Binder variants against the transcriptional regulator MraZ

The target is the transcriptional regulator MraZ from Mycoplasmatota.

Target sequence: MYGKYPRTIDSKNRVMLPSKLRDNLGSKFYMTIGMENMVELRSQSEFNNFASKLNQQSNFDPKARMLKRLWLGNTQEIETDSQGRFVIPKQFLDKAAIQKDVIFVGMGNLVELWSLEKLTAYDEEISVEEMNAAAMHLADKDF

Starting minibinder sequence: GEREIAEGALAALEAAERNPNGDPAFRRRIARAMWRLLREAMETGNDDLVFFVQLTELEIMLTYELADEARQ

Folding the sequences together gives this model.
């Protein structure tokens, strides 16, 4: 599912899952931290798909084993309550710099959850020069 | 295209591996590149490409974690 859905976290660190995203995520889904320090939400099927592919890596390869431990260690299972709200654990709030205002960003089979302030600042920081360098398709050698 | 996405992810990984103690601005540039590449990969509908980019993100995160631990 695609789209942007602003929401507010309540005093118990709960947020309403947008109804348009509920069909993709279900009432039980997985939460991780992305490289831009935002929250990533995956359905059980998408999480299991990635886990299956990662498990096909050799367990005798120390790097593959470390990658699996890193990913699982950064993952938490989340379940919505009867009203469709879920709690964002404190470590995720801290890493994502989330205080109150958030925005869900649907990206097909991945949902991002950002601090609204952070995503707004991030969008404002993008420039043609930074976009070219950051896109890396054009700037493979310019890191 | 799909080839450019994969090449971009590898280039970001190589850049992170060459500068594992990169300052926050450098690491943020890598993170921004990977974020856009993941979005582009998802738009292709090619699950193998999406997995490749996601695995590369994990490799970059691991590179930074190991560098941070070595510096303490």
């Amino acid at each position: 599912m695609y789209g942007k859905y602003p929401r507010t976290i309540d005093s118990k660190n709960r947020v309403m899952l947008p109804s348009k995203l509920r069909d993709n995520l279900g009432s039980k889904f997985y939460m991780t931290i992305g490289m831009e320090n935002m929250v990533e939400l995956r359905s059980q099927s998408e999480f299991n798909n990635f886990a299956s592919k990662l498990n096909q890596q050799s367990n005798f390869d120390p790097k593959a084993r470390m990658l699996k431990r890193l990913w699982l260690g950064n993952t938490q299972e989340i379940e919505t309550d009867s009203q469709g709200r879920f709690v964002i654990p404190k470590q995720f709030l801290d890493k994502a710099a989330i205080q109150k205002d958030v925005i869900f960003v649907g990206m097909g089979n991945l949902v991002e959850l950002w601090s609204l302030e952070k995503l707004t600042a991030y969008d404002e920081e993008i420039s043609v020069e930074e976009m070219n360098a950051a896109a890396m398709h054009l700037a493979d050698k310019d890191f | 295209g799909e080839r450019e996405i994969a090449e971009g992810a590898l280039a970001a990984l190589e850049a992170a591996e060459r500068n594992p103690n990169g300052d926050p601005a450098f690491r943020r540039r890598i993170a921004r590149a990977m974020w856009r590449l993941l979005r582009e990969a998802m738009e292709t509908g090619n699950d193998d490409l999406v997995f490749f980019v996601q695995l590369t993100e994990l490799e970059i995160m691991l590179t930074y974690e190991l560098a941070d631990e070595a510096r303490q």

Every structure and binding effect described here was predicted by computation, not measured.

1. R28E replaced an arginine in the binder's second helix that only grazed the target's Glu36 and Glu125. The calculation favored this variant, and it became the reference. Glu28 lay against the target's Tyr122 and formed a hydrogen bond with it. A carboxylate is a good acceptor for a tyrosine hydroxyl, and this defined contact was probably worth more than the arginine's loose approach to two acids.

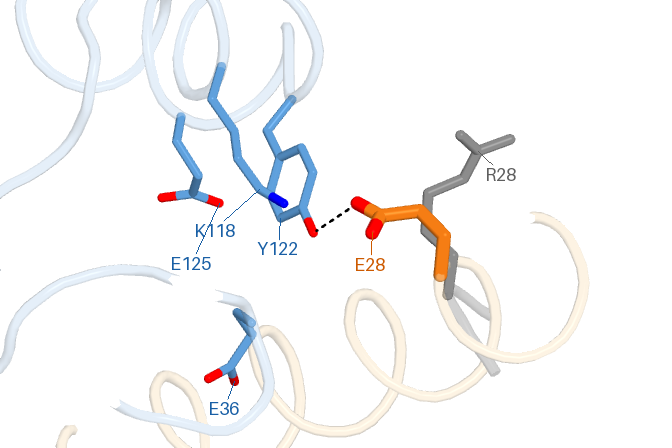
R28E near the target's Glu36, Lys118, Tyr122 and Glu125, with the old side chain gray, the new one orange and target residues blue. Only one of the repeated predictions is pictured each time, with dashes for its possible hydrogen bonds; a bond that most other predictions lack is treated as absent in the text.

2. E28R/R29A exchanged the binder's partner for target Tyr122 back to arginine and shortened the neighboring Arg29, which had no lasting contact. The modelled interface deteriorated. The pose shifted, Arg28 again only skimmed the target, and Ala29 stayed clear of it. Losing the tyrosine hydrogen bond was the likely cause, mirroring the first variant.

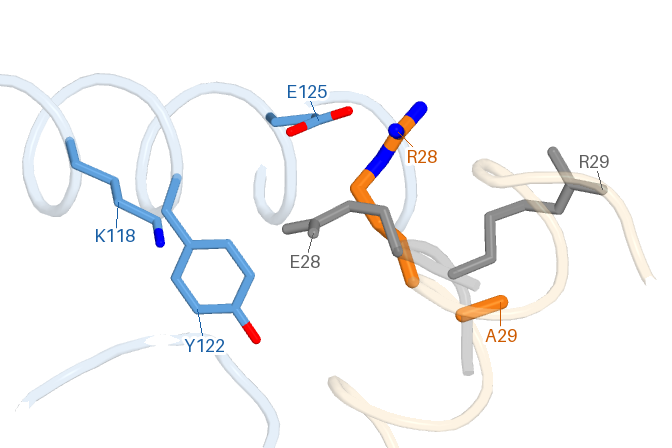
E28R/R29A with the target's Lys118, Tyr122 and Glu125.

3. A31S/E57D/E65Q altered Ala31, which rested on the target's Met35 and Glu36; Glu57, which touched Met35 from the third helix but sat close to the target's acidic Glu36 and Glu40; and Glu65, at the fringe of target Leu70. The combination was disfavored by the calculation. Ser31 hydrogen-bonded to the Glu36 backbone but left Met35, as did the binder's Ile60. Asp57 still touched Met35, and Gln65 remained peripheral. Thinner nonpolar cover over the methionine may explain the decline, though no edit was isolated.

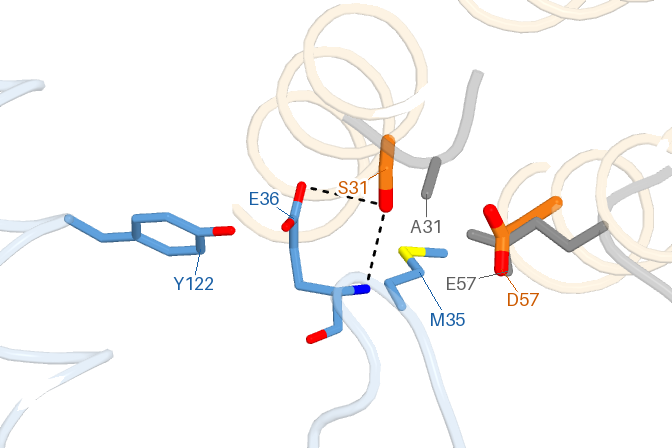
A31S and E57D beside the target's Met35, Glu36 and Tyr122.

4. R32K/A33P/E59A changed Arg32, which leaned on target Tyr122; Ala33, which had no regular partner; and Glu59, which touched target Leu67 and formed a salt bridge with target Lys63. The calculation was essentially indifferent, and the reference stayed. Lys32 kept the tyrosine contact, Pro33 found no partner, and Ala59 gave up the salt bridge. That bridge therefore seemed dispensable, although a new contact between binder Leu55 and target Leu67 may have compensated.

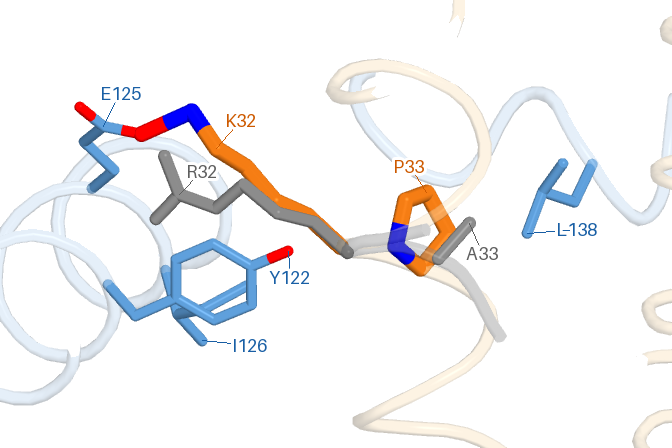
R32K and A33P with the target's Tyr122, Glu125, Ile126 and Leu138, the old binder superimposed on the new pose.

5. I60N put a polar amide in place of an isoleucine that nestled against the target's Met35. The calculation strongly disfavored it. The binder could no longer be placed reliably, so no new contacts could be read. Because this was a single edit, it pointed to a need for a hydrophobic side chain here, plausibly to shield the methionine from water.

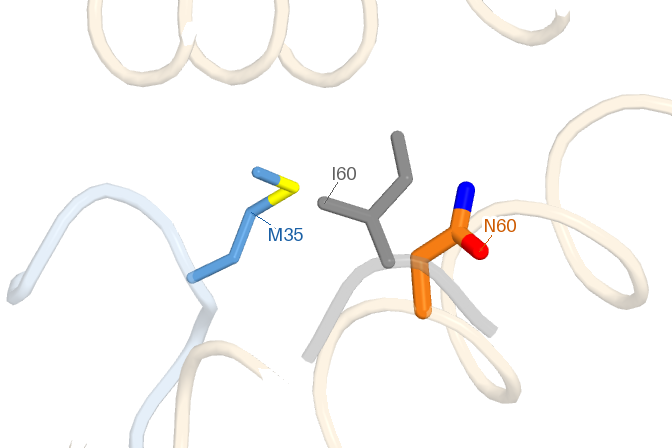
I60N beside the target's Met35, with the variant superimposed on the earlier design's pose.

6. R39H/D48Y/E57R replaced Arg39, which lay along target Met107; Asp48, which had no persistent contact; and Glu57, beside the target's Met35, Glu36 and Glu40. The modelled interface neither improved nor deteriorated appreciably, and the edits were dropped. His39 kept Met107 and hydrogen-bonded to target Glu112, while Tyr48 remained unengaged. Arg57 formed salt bridges with Glu36 and Glu40 but also approached the target's Arg42, whose positive charge may have offset the gain.

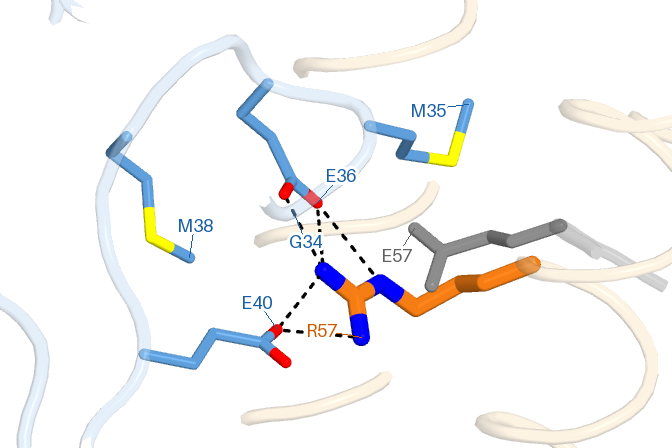
E57R among the target's Gly34, Met35, Glu36, Met38 and Glu40.

7. R39K/E65K introduced lysines for Arg39, against target Met107, and Glu65, which brushed target Leu70. The calculation had no clear preference, so the reference stood. Lys39 preserved the methionine contact and Lys65 settled onto Leu70. Arginine, histidine and lysine had now all reached Met107 from position 39, suggesting a tolerant site.

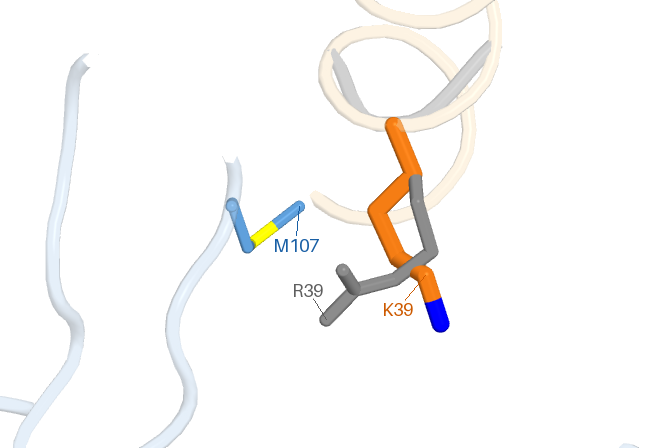
R39K next to the target's Met107, with the old binder overlaid on the new pose.

8. E28L/M42R/D47T changed Glu28, the partner of target Tyr122; Met42, which covered the target's Met107 and Leu110; and Asp47, in marginal contact with target Lys53. The modelled interface deteriorated sharply. Leu28 lost the tyrosine, and Thr47 stayed marginal. The binder's new Arg42 kept Leu110 but left Met107 and came near the target's own Arg42. Both the missing hydrogen bond and a repelling charge on a nonpolar patch could have contributed.

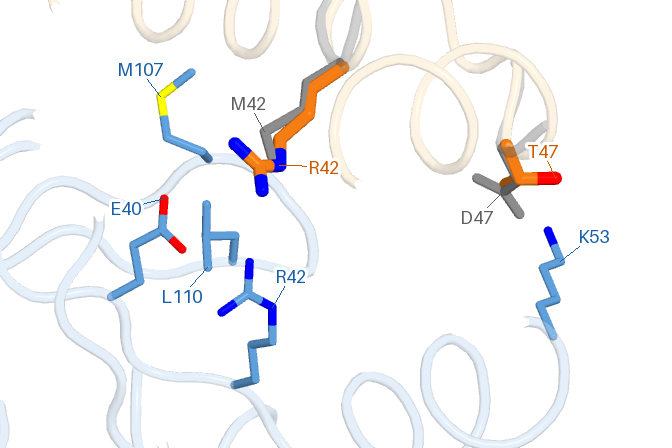
M42R and D47T with the target's Glu40, Arg42, Lys53, Met107 and Leu110, the old binder overlaid on the new pose.

9. F51L/L62S reduced two hydrophobic residues of the third helix: Phe51, set against the target's Phe50, Lys53 and Leu54, and Leu62, against its Met66 and Leu67. This variant was heavily disfavored, and no dependable binding pose emerged. Giving up an aromatic ring and turning a leucine polar probably weakened the helix's hold on this greasy surface, but the two effects could not be separated.

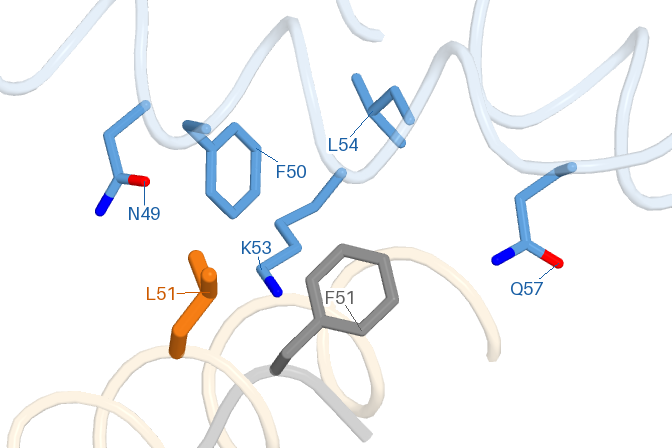
F51L by the target's Asn49, Phe50, Lys53, Leu54 and Gln57.

10. R32K/E57K placed lysines at Arg32, on target Tyr122, and at Glu57, still close to the target's Glu36 and Glu40. The modelled interface improved, and this variant became the reference. Lys32 kept Tyr122 and added a salt bridge to target Glu125. Lys57 retained Met35 and paired with Glu36 and Glu40, without the approach to target Arg42 seen with arginine. Turning repulsion into attraction was the likelier source of the gain, since R32K had appeared in the neutral variant 4, but neither edit was tested alone.

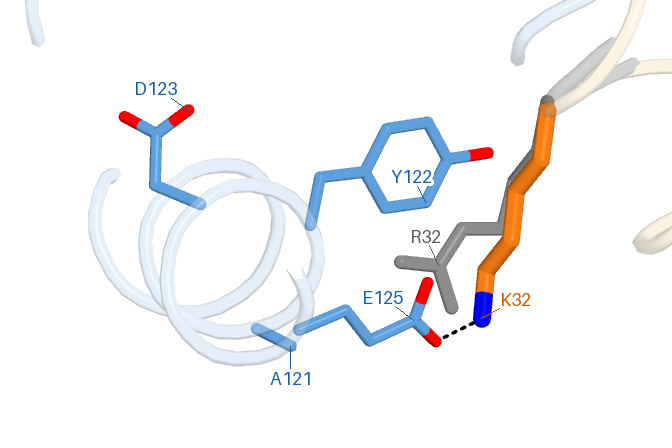
R32K near the target's Ala121, Tyr122, Asp123 and Glu125.

11. E14R/A33I/L38H changed Glu14 in the first helix and Ala33, neither in regular contact, along with Leu38, which grazed target Leu110. The calculation rated it about level with the reference, which was retained. Arg14 reached the target's Ala139, Ile33 met its Met131, Ala134 and Ala135, and His38 still only grazed Leu110. Meanwhile binder Lys32 lost Glu125 and binder Met42 lost Leu110. The added contacts near the target's C-terminus either contributed little or were cancelled by these losses.

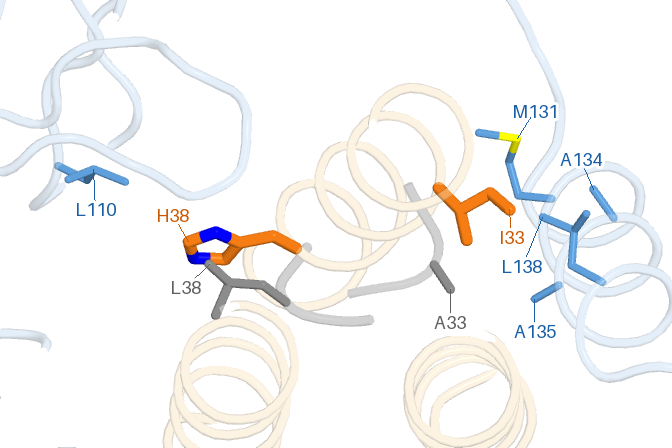
A33I and L38H with the target's Leu110, Met131, Ala134, Ala135 and Leu138.

12. R36H replaced a binder arginine that touched the target's Ile126. The modelled interface was about as good as before, and the edit was not kept. His36 hydrogen-bonded to the target backbone at Tyr122 and Glu124 and contacted Glu124 and Met131, while binder Lys32 parted from Glu125. One set of peripheral contacts seemed to have been traded for another.

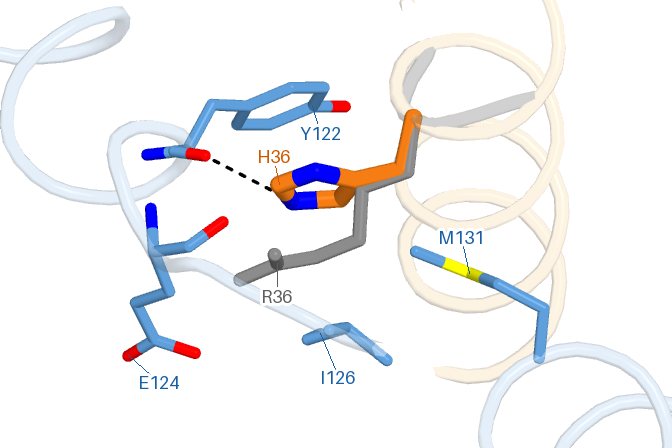
R36H with the target's Tyr122, Glu124, Ile126 and Met131, the old binder superimposed on the new pose.

13. M34F/K57R/I60V altered Met34, Lys57 and Ile60, all in contact with target Met35, with Lys57 also bridging to Glu36 and Glu40. The calculation disfavored the result. Each new residue still touched Met35, and Arg57 kept the salt bridges but again came near the target's Arg42. That repulsion fitted variant 6, although the bulkier Phe34 or smaller Val60 might also have suited the methionine less well.

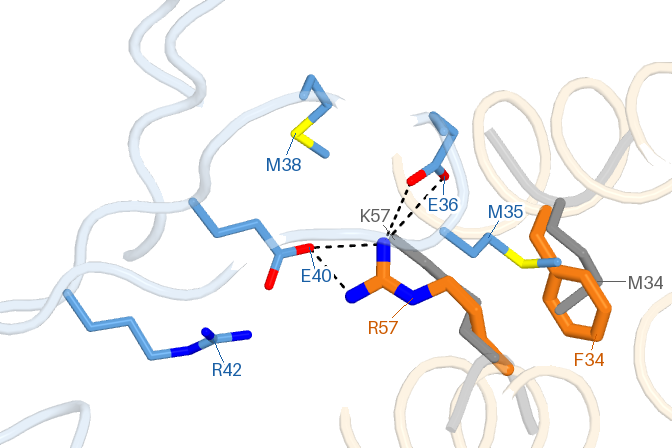
K57R and M34F around the target's Met35, Glu36, Met38, Glu40 and Arg42.

14. Q54E/E59D added a charge at Gln54, which rested on target Phe50, and shortened Glu59, which touched the target's Leu67 and paired with its Lys63. Here the modelled interface deteriorated. Glu54 kept Phe50 and gained a salt bridge to target Arg42, while Asp59 held Lys63 but lost Leu67. Alanine at 59 had been tolerated in variant 4, so the lost contact was a weak explanation. Stripping water from a carboxylate beside Phe50 may have cost more than the new bridge returned.

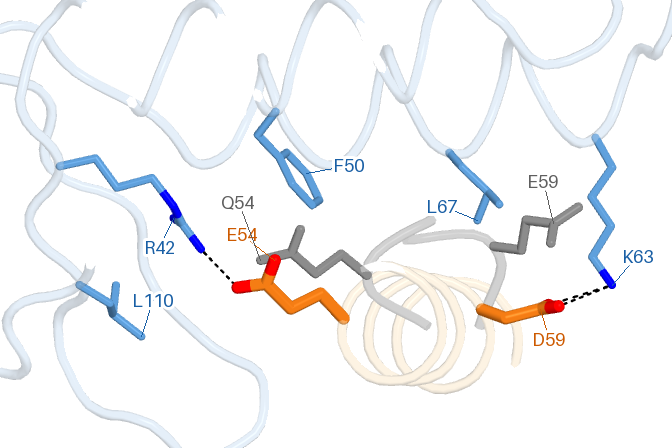
Q54E/E59D with the target's Arg42, Phe50, Lys63, Leu67 and Leu110.

15. E4L replaced a first-helix glutamate with no consistent target contact. The calculation barely distinguished it from the reference, and it was set aside. Leu4 also stayed away from the target. Binder Lys32 and Arg36 lost their contacts with the target's Glu125 and Ile126, suggesting that those interactions were loose and mattered little.

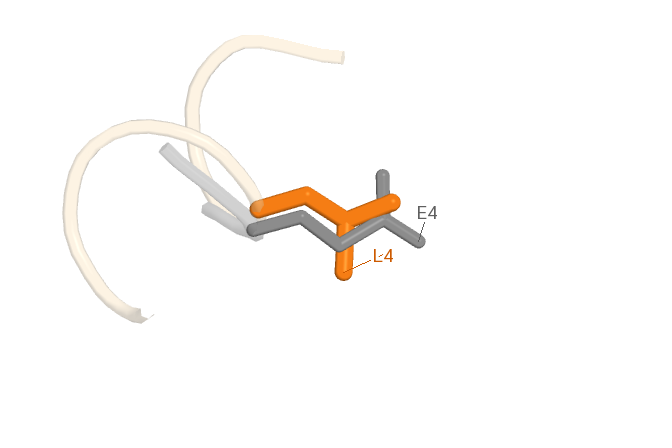
E4L, with no target residue near enough to be drawn.

16. R29E/I30V/M42V changed Arg29, which had no stable partner; Ile30, at the edge of target Met35; and Met42, on the target's Met107 and Leu110. The variant was favored by the calculation and became the reference. Glu29 stayed unengaged, Val30 remained marginal, and Val42 kept Met107 but not Leu110. Binder Leu38 now also reached Met107, and binder Trp35 met target Asp123. The compact valine may have let the second helix seat more closely, but other contacts were lost and no single edit could take the credit.

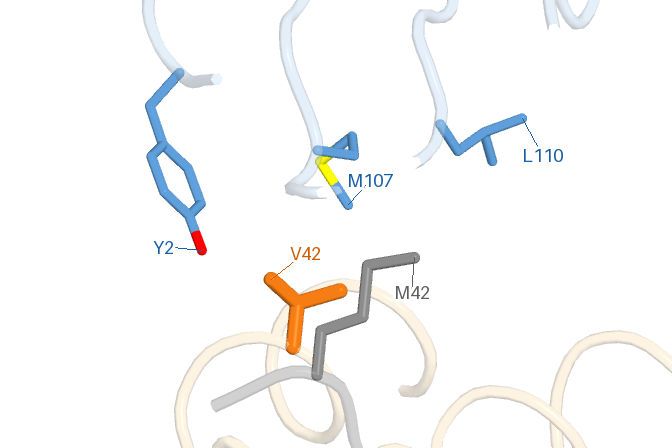
M42V beside the target's Tyr2, Met107 and Leu110.

Variant 16 was the best design overall, carrying R28E/R29E/I30V/R32K/M42V/E57K. The calculation favored it over the start by a wide margin and modelled its interface with confidence.

Final sequence: GEREIAEGALAALEAAERNPNGDPAFREEVAKAMWRLLREAVETGNDDLVFFVQLTKLEIMLTYELADEARQ

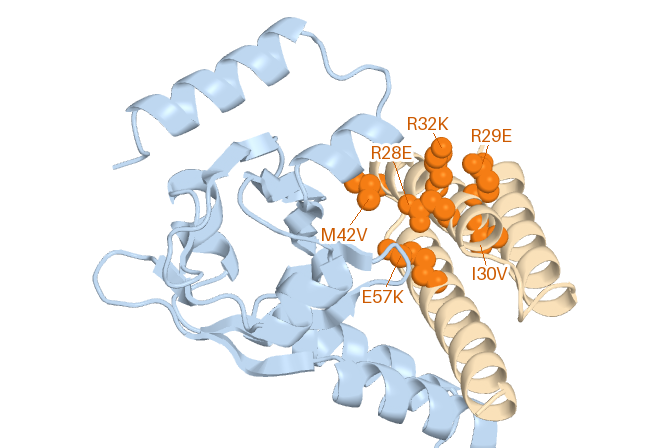
The whole final complex, with the target pale blue, the binder pale orange and side chains that differ from the start as orange spheres.

Against MraZ, the predictions favor a hydrophobic interface carried by the binder's second and third helices. Binder Met34, Ile60 and Met61 surround target Met35, and position 60 in particular needs to stay nonpolar. Phe51, Leu58 and Leu62 cover the target's helical surface from Phe50 to Trp71. Trp35, never varied, lies against the target's Trp114, Leu119 and Tyr122, while Leu38 and a nonpolar residue at 42, valine in the best design, cover target Met107.

Among polar positions, the predictions favor glutamate at binder position 28, which hydrogen-bonds to target Tyr122 and in the final model also pairs with target Lys118. They favor lysine at 57, facing the target's Glu36 and Glu40. They argue against polar replacements for the hydrophobic anchors and, less firmly because those edits came in groups, against arginines that approach the target's Arg42 or an acid at binder position 54. Extra contacts toward the target's C-terminus brought no net predicted gain in binding.